# Side-chain swaps in a nanobody against a DUF5615 protein

The target is a DUF5615 domain-containing protein from Marinilabiliales, possibly one domain of it: MKFLADENLEYSIISFLRERDIDVIAVRDILKGVPDAEIINYAFQNNLIIITSDKDFGELTFRLRKPNHGIVLMRIAEDIPEEKADLLCKSLQKLGDKVMNKFVVVEKNSIRVRSIF

The starting nanobody (VHH) is: EVQLLESGGGLVQPGGSLRLSCAASGRILSINAVGWFRQAPGKGREFVATILTSSGKAYYGDSVKGRFTISRDNSKNTAYLQMNSLRAEDTAVYYCAALALVRDSSGRPIVREYWGQGTQVTVSS

In silico complex, binder last:
């Protein structure tokens, strides 16, 4: 599985994931100027699961019905990037292939999974 | 081995124009996006422009909108940055970057990020 981290995801989180062999592309680099609607389309065309802290990907997925291969939304209120990264990494490892074609919400004490129609 | 090679940098007068090229070489299945970035001395890397290959849509940083145009030659795996109405503040090393679909060592398609070495643009009277 390969992920696309949107520009709102802290680079320390991206580095932490890469250190644990999680394959992630960072929008903060080449795709920085690209709107979210184009990011979700790019991720769909390239079989990428999006990692984001921007709840607007919920609107793109459920209200606007943009095709995608999965969204991982971080809803972690913690201010410390290393703690957020650790929780995200453990959540992705626990779910494995179950993140495919799902809208996943990762919170401090829960992981919620919703099917994408 | 995939490589990006920038060219077309140099010294130019204010109000002048330059055209940068970014040529991709190596075993590439497809180019998904090409971007231009720049870094002036003592500053962080600044987004200049990105073009998405599938749609042909281009996106620009606020400081260059209306003056710079990014484009591609689909037949040559080459992207261009046309820089018009150049100003002293455009002086920087310009880097090309690409998202490319390539095969890994087991033959599986993967998307990878590639960067060129940079080309110097100097705008001076």
């Amino acid at each position: 599985m390969k992920f696309l981290a949107d520009e709102n995801l802290e680079y320390s989180i991206i580095s932490f994931l890469r250190e644990r062999d999680i394959d992630v592309i960072a929008v903060r680099d080449i795709l920085k100027g690209v709107p979210d609607a184009e990011i979700i389309n790019y991720a769909f065309q390239n079989n990428l699961i999006i990692i984001t802290s921007d709840k607007d990907f919920g609107e793109l997925t459920f209200r606007l019905r943009k095709p995608n291969h999965g969204i991982v939304l971080m809803r972690i209120a913690e201010d410390i990037p290393e703690e957020k990264a650790d929780l995200l990494c453990k959540s992705l490892q626990k779910l494995g292939d179950k993140v495919m074609n799902k809208f996943v919400v990762v919170e401090k004490n829960s992981i919620r999974v919703r099917s994408i129609f | 081995e995939v490589q990006l090679l920038e060219s077309g940098g140099g010294l130019v007068q204010p109000g002048g124009s330059l055209r940068l090229s970014c040529a991709a070489s190596g075993r590439i299945l497809s180019i998904n996006a090409v971007g231009w970035f720049r870094q002036a001395p003592g500053k962080g890397r600044e987004f200049v422009a990105t073009i998405l290959t599938s749609s042909g849509k281009a996106y620009y940083g606020d400081s260059v909108k209306g003056r710079f145009t990014i484009s591609r030659d689909n037949s040559k795996n080459t992207a261009y940055l046309q820089m018009n109405s150049l100003r002293a503040e455009d002086t920087a090393v310009y880097y090309c970057a690409a998202l490319a679909l390539v095969r890994d060592s087991s033959g599986r398609p993967i998307v990878r990020e590639y960067w060129g070495q940079g080309t110097q643009v100097t705008v001076s009277s």

The nanobody initially covers a target loop running from Asp29 to Pro35, along with the target's strand residue Ile25 and helix residues Glu38, Tyr42 and Asn46. Numbering is sequential along each chain, not by an antibody scheme.

Every structure and binding effect described here is computed, not measured. Each design is made from, and compared with, the template, meaning the best design so far. Swapped residues always belong to the binder.

## 1. Positions 35 and 59

What happens with proline in place of Gly35 and isoleucine in place of Tyr59? Gly35, in CDR1, grazes target Ile30, while Tyr59, in CDR2, lies against target Gly33, Val34 and Pro35.

Result: Predicted binding is greatly reduced, and no reliable pose emerges. Proline may distort the backbone, or isoleucine may cover less of the target loop than a flat ring.

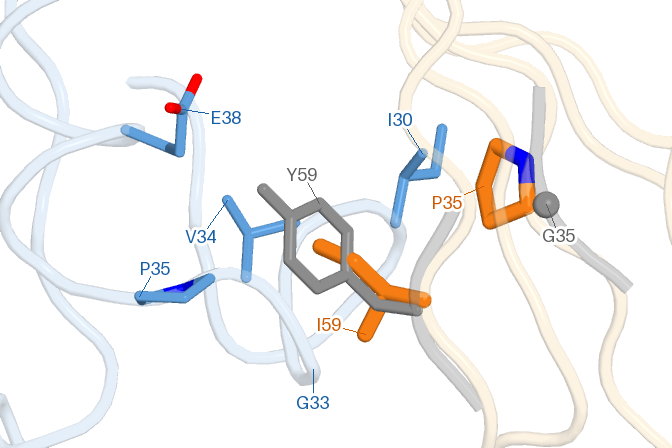
Isoleucine at 59 and proline at 35 are overlaid on the earlier pose near target Ile30, Val34 and Pro35, with old side chains gray, new ones orange and target residues blue. Each close-up shows one of several predicted models, with close polar atoms joined by dashes; the text follows the consensus of the predictions, so the two can differ.

## 2. Positions 32, 101 and 112

How does a design fare with tryptophan in place of Asn32, glycine in place of Leu101 and serine in place of Arg112? Asn32, in CDR1, touches target Tyr42 and hydrogen-bonds to target Asn46. The two CDR3 residues make no lasting contact.

Result: The modelled interaction gets much stronger, and this becomes the template. Trp32 spreads across target Ile25, Tyr42, Asn46 and Leu48, and its backbone hydrogen-bonds to that tyrosine. Ser112 bonds to target Arg18, while Gly101 stays out of contact.

The pose shifts, giving Tyr59 a hydrogen bond to target Glu38 and Glu113 one to the backbone of target Arg28, though Leu99 leaves target Leu31 and Tyr42. A large ring covering a mostly hydrophobic patch plausibly helps, but no swap is tested alone.

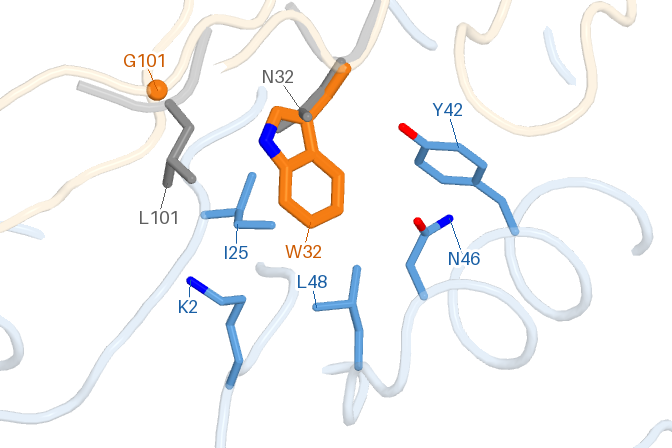
Tryptophan at 32 and glycine at 101, with target Ile25, Tyr42, Asn46 and Leu48.

## 3. Positions 50, 52 and 112

What follows from isoleucine in place of Thr50, histidine in place of Leu52 and threonine in place of Ser112? In CDR2, Thr50 hydrogen-bonds to the backbone of target Ile30 and touches target Val34, while Leu52 meets target Tyr42. Ser112 bonds to target Arg18.

Result: The design comes out far behind in the prediction, without a dependable pose. Isoleucine lacks threonine's hydroxyl, and histidine makes a nonpolar contact more polar. Either could contribute.

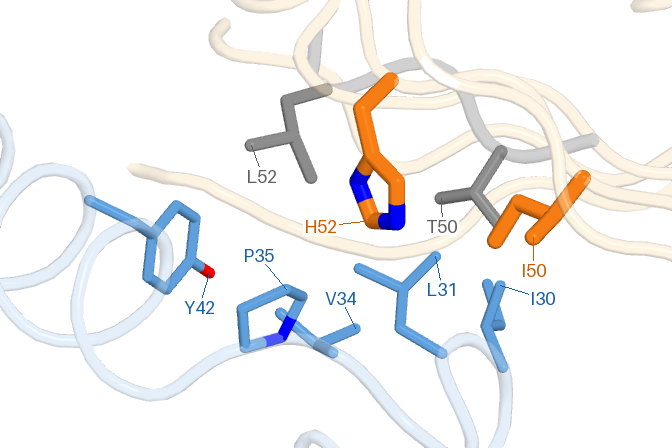
Isoleucine at 50 and histidine at 52, with target Ile30, Val34 and Tyr42.

## 4. Positions 98 and 112

What about tryptophan in place of Ala98 and threonine in place of Ser112? Ala98, in CDR3, only brushes target Ile30, and Ser112 hydrogen-bonds to target Arg18.

Result: Predicted binding is improved, and both swaps enter the template. Trp98 still only brushes Ile30, while Thr112 gives up the hydrogen bond and lightly touches target Ala26. These contacts do not explain the gain.

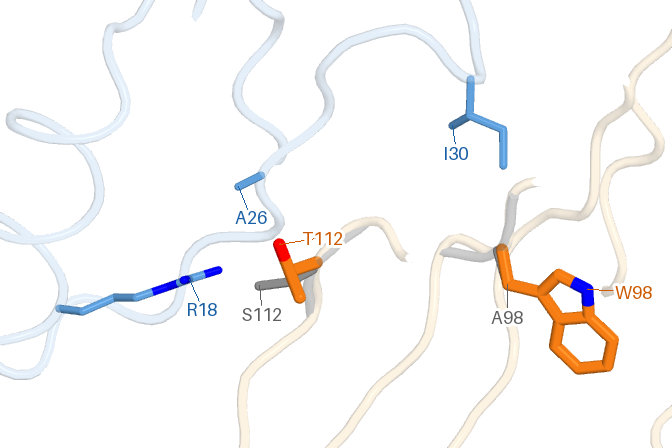
Threonine at 112 and tryptophan at 98, with target Arg18, Ala26 and Ile30.

## 5. Positions 50, 55 and 99

What is the effect of arginine in place of Thr50, aspartate in place of Ser55 and asparagine in place of Leu99? Thr50 bonds to the target's Ile30 backbone, Ser55 in CDR2 skims target Tyr42, and Leu99 in CDR3 rests on target Ile25 and Ile30.

Result: The swaps are predicted to destabilize the complex severely, leaving the pose uncertain. Arginine may be too long for threonine's space, and asparagine probably suits two isoleucines poorly.

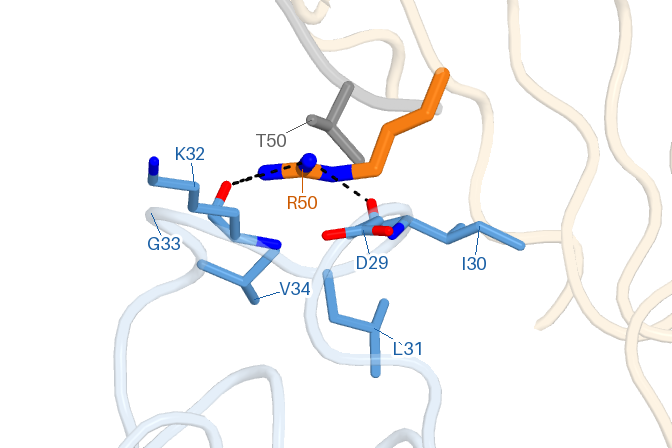
Arginine at 50, with the target loop from Asp29 to Val34.

## 6. Positions 35, 54 and 57

How does the prediction respond to serine in place of Gly35, glycine in place of Ser54 and leucine in place of Lys57? Gly35 grazes target Ile30. In CDR2, Ser54 hydrogen-bonds to target Asn46, and Lys57 forms a salt bridge with target Glu38.

Result: This is expected to be a much weaker binder. Ser35 gains packing and a hydrogen bond at target Ile30, but both CDR2 bonds disappear. Binder Ala33 also leaves Ile30, and binder Ile110 leaves target Arg18. The losses apparently outweigh the new bond.

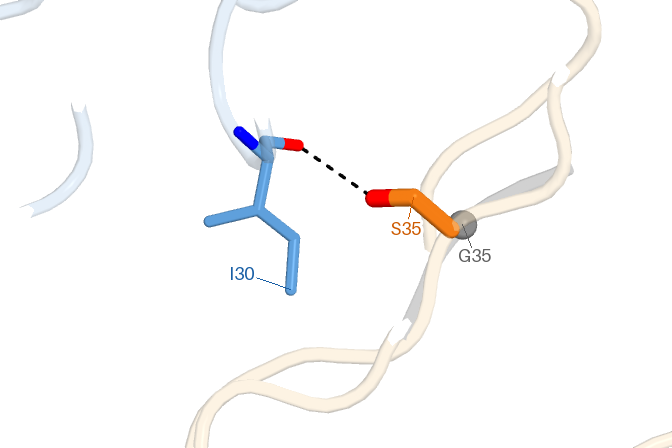
Serine at 35, with target Ile30.

## 7. Positions 54 and 112

What comes of glycine in place of Ser54 and valine in place of Thr112? Ser54 bonds to target Asn46, and Thr112 lightly touches target Ala26.

Result: The modelled interaction gets weaker. Neither new residue holds a contact, and neighbouring Val111 loses its backbone hydrogen bond with target Ala26. Both swaps remove a hydroxyl, and either could matter. The milder drop suggests that Gly54 alone does not account for design 6.

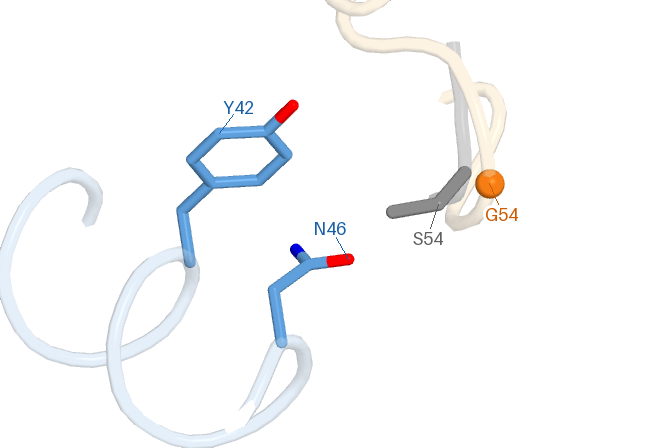
Glycine at 54, with target Tyr42 and Asn46.

## 8. Positions 35 and 99

Where does a design stand with isoleucine in place of Gly35 and glutamine in place of Leu99? Gly35 just reaches target Ile30, while Leu99 lies against target Ile25 and Ile30.

Result: It falls far behind in the prediction, with no trustworthy pose. Isoleucine may crowd position 35, while glutamine brings a polar amide to a hydrophobic surface.

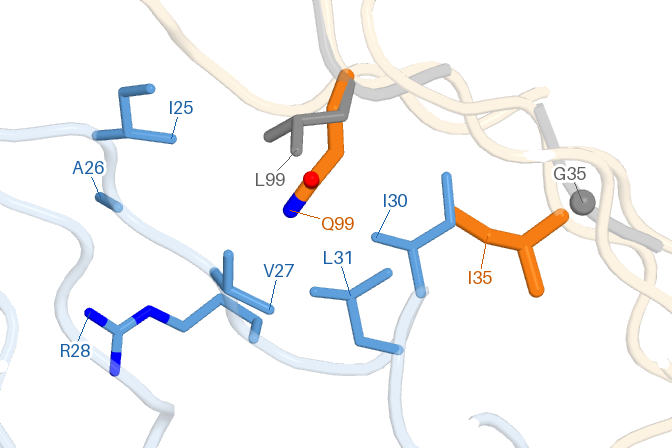
Glutamine at 99 and isoleucine at 35 overlaid on the earlier pose, with target Ile25, Val27 and Ile30.

## 9. Positions 32, 52 and 54

What happens with leucine in place of Trp32, phenylalanine in place of Leu52 and lysine in place of Ser54? Trp32 covers target Ile25, Tyr42, Asn46 and Leu48. Leu52 touches the same tyrosine, and Ser54 bonds to the asparagine.

Result: Predicted binding drops sharply. Leu32 only skims Ile25 and Tyr42, and Lys54 makes glancing contacts without the hydrogen bond. Phe52 adds target Leu31, but binder Ala33 loses target Ile30. Leucine seems too small to replace the tryptophan ring.

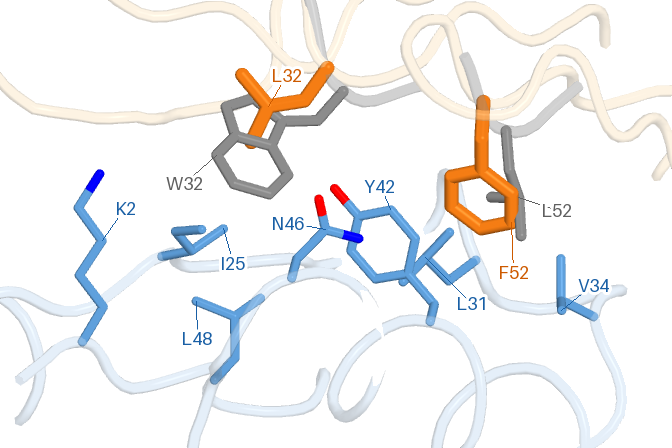
Leucine at 32 and phenylalanine at 52, with target Ile25, Leu31, Tyr42 and Leu48.

## 10. Positions 34, 55 and 59

What about isoleucine in place of Val34, arginine in place of Ser55 and lysine in place of Tyr59? Binder Val34, in CDR1, brushes target Ile30, and Ser55 skims target Tyr42. Tyr59 lies on target Val34, Pro35 and Glu38, hydrogen-bonding to the last.

Result: A far weaker binder is expected, and its placement is unclear. Lysine could in principle pair with Glu38, but it lacks a ring to cover the loop. The other swaps may share responsibility.

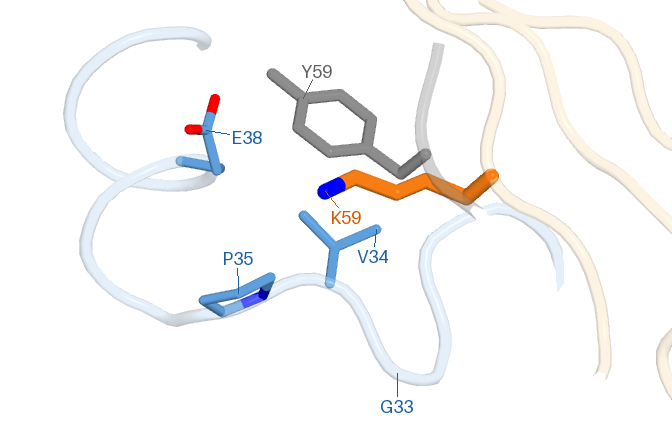
Lysine at 59, with target Gly33, Val34, Pro35 and Glu38.

## 11. Positions 35 and 112

What follows from leucine in place of Gly35 and tyrosine in place of Thr112? The old residues lightly touch target Ile30 and Ala26, respectively.

Result: The modelled interaction gets much weaker, and no convincing pose is found. Both swaps add bulk, and a light contact need not mean there is room to spare.

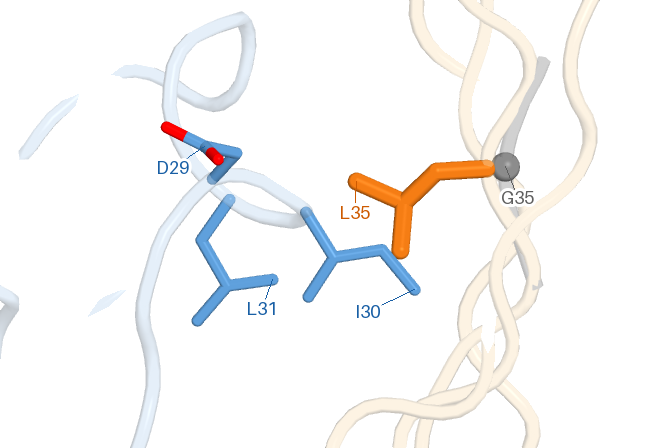
Leucine at 35 overlaid on the earlier pose, with target Asp29, Ile30 and Leu31.

## 12. Positions 33 and 35

How does a design fare with leucine in place of Ala33 and alanine in place of Gly35? Both CDR1 residues face target Ile30, Ala33 packing against it and Gly35 grazing it.

Result: The pair is predicted to destabilize the complex greatly. Both positions keep their contacts, but the pose moves. Binder Phe37 and Phe47 gain target Lys32, and Leu52 gains target Glu38. However, Trp32 loses target Ile25, and Thr50 loses both its hydrogen bond and its packing. Added bulk probably pushes the binder out of register.

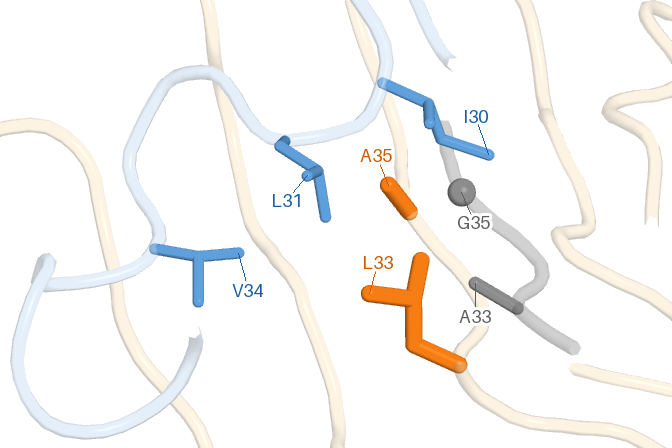
Leucine at 33 and alanine at 35, with target Ile30, Leu31 and Val34.

## 13. Positions 32, 52 and 54

What is the effect of serine in place of Trp32, methionine in place of Leu52 and alanine in place of Ser54? Trp32 spans the patch around target Tyr42, Leu52 touches that tyrosine, and Ser54 bonds to target Asn46.

Result: Predicted binding is heavily reduced. Ser32 keeps only Tyr42, and Ala54 cannot form the side-chain bond. In a shifted pose, Met52 adds target Leu31, Val34 and Glu38, and Ser55 bonds to that glutamate, but Lys57 loses its salt bridge. As in design 9, wider contact at 52 apparently fails to offset the losses.

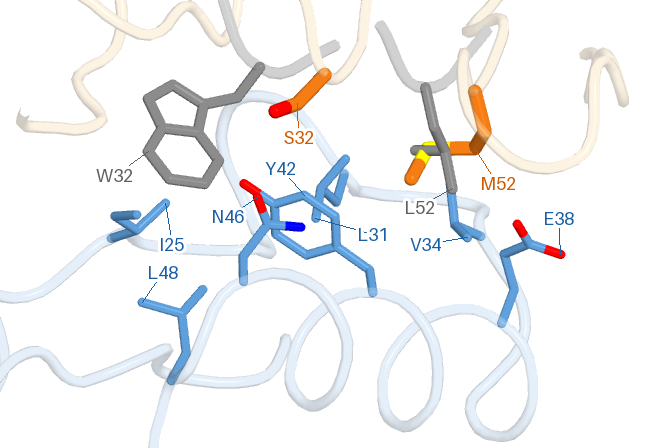
Serine at 32 and methionine at 52, with target Ile25, Val34, Glu38 and Tyr42.

## 14. Positions 108 and 113

What comes of tyrosine in place of both Arg108 and Glu113 in CDR3? Arg108 brushes target Arg18 and Asp21. Glu113 hydrogen-bonds to the backbone of target Arg28, Asp29 and Ile30, despite lying near the aspartate's like charge.

Result: The design lands far behind in the prediction and has no reliable pose. A tyrosine ring probably cannot reproduce the carboxylate's backbone bonds, though the swap at 108 may also matter.

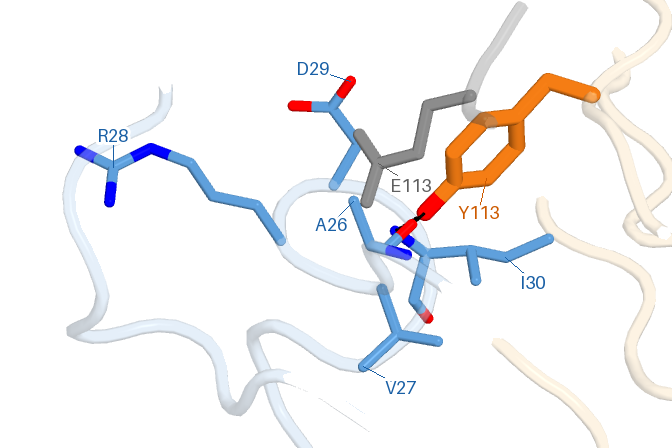
Tyrosine at 113, with the target stretch from Ala26 to Ile30.

## 15. Positions 33, 54 and 108

What happens with lysine in place of Ala33, aspartate in place of Ser54 and tyrosine in place of Arg108? Ala33 rests on target Ile30, Ser54 bonds to target Asn46, and Arg108 skims target Arg18 and Asp21.

Result: The modelled interaction weakens greatly, and the pose is unresolved. A long, charged lysine beside Ile30 is one plausible cause among the three.

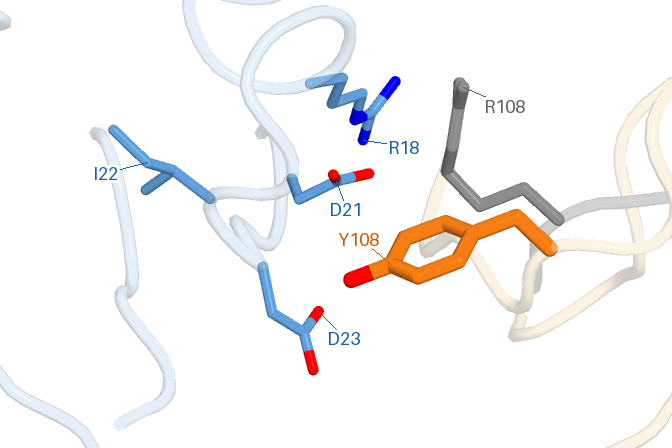
Tyrosine at 108 overlaid on the earlier pose, with target Arg18 and Asp21.

## 16. Positions 54, 99 and 113

What about glycine in place of Ser54, methionine in place of Leu99 and glutamine in place of Glu113? Ser54 bonds to target Asn46, Leu99 touches target Ile25 and Ile30, and Glu113 grips the target backbone from Arg28 to Ile30.

Result: This design is expected to bind far more weakly. Gly54 loses contact, Met99 trades Ile25 for target Val27, and binder Ala97 leaves Ile30. Gln113 bonds to Asp29 and the Ile30 backbone but releases Arg28. Removing the charge repulsion seems insufficient to repay these losses.

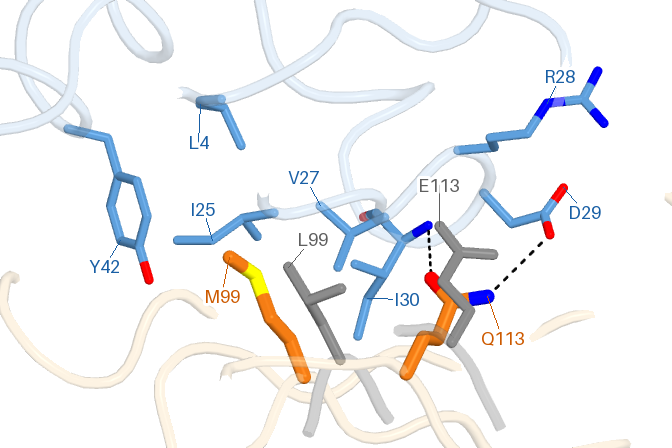
Glutamine at 113 and methionine at 99, with target Ile25 and Val27 through Ile30.

## 17. Positions 32 and 113

How does the prediction respond to asparagine in place of Trp32 and tyrosine in place of Glu113? Trp32 covers the patch around target Tyr42, while Glu113 bonds to the target loop's backbone.

Result: Predicted binding is greatly reduced, with no dependable pose. Restoring the original asparagine removes the broad ring, and tyrosine removes the carboxylate, so two likely anchors go together.

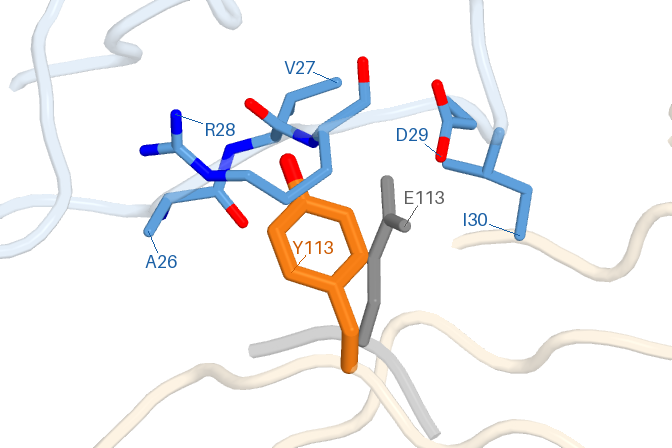
Tyrosine at 113 overlaid on the earlier pose, with target Arg28, Asp29 and Ile30.

## What the predictions favor

The best design overall is design 4, which carries Trp32, Trp98, Gly101 and Thr112. It has a confidently modelled interface and is expected to be a much stronger binder than the starting nanobody.

Its sequence is: EVQLLESGGGLVQPGGSLRLSCAASGRILSIWAVGWFRQAPGKGREFVATILTSSGKAYYGDSVKGRFTISRDNSKNTAYLQMNSLRAEDTAVYYCAWLAGVRDSSGRPIVTEYWGQGTQVTVSS

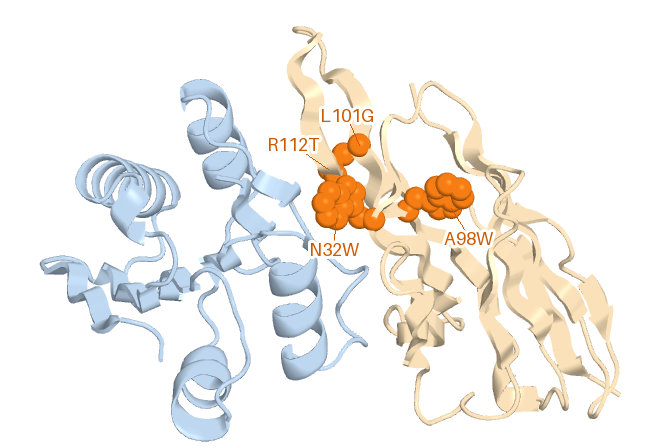
The final complex, with the target pale blue, the binder pale orange and side chains that differ from the start as orange spheres.

Every design combines swaps, so preferences at single positions are inferences. The predictions favor a large aromatic residue at binder position 32, covering target Ile25, Tyr42, Asn46 and Leu48. They also favor a snug, nonpolar surround for target Ile30, supplied by binder Ala33, Phe37, Ala97 and Leu99, with glycine at 35.

The favored polar contacts run from binder Thr50 and Glu113 to the target loop's backbone, from Ser54 to target Asn46, and from Lys57 and Tyr59 to target Glu38. Binder Val111 adds a backbone pairing with target Ala26. Trp98 and Thr112 are favored as a pair, for reasons the contacts leave open.

The swaps to avoid, on these predictions, are those that shrink Trp32, enlarge Ala33 or Gly35, put a polar residue at 99, or give up the established hydrogen bonds and salt bridge for extra contact elsewhere.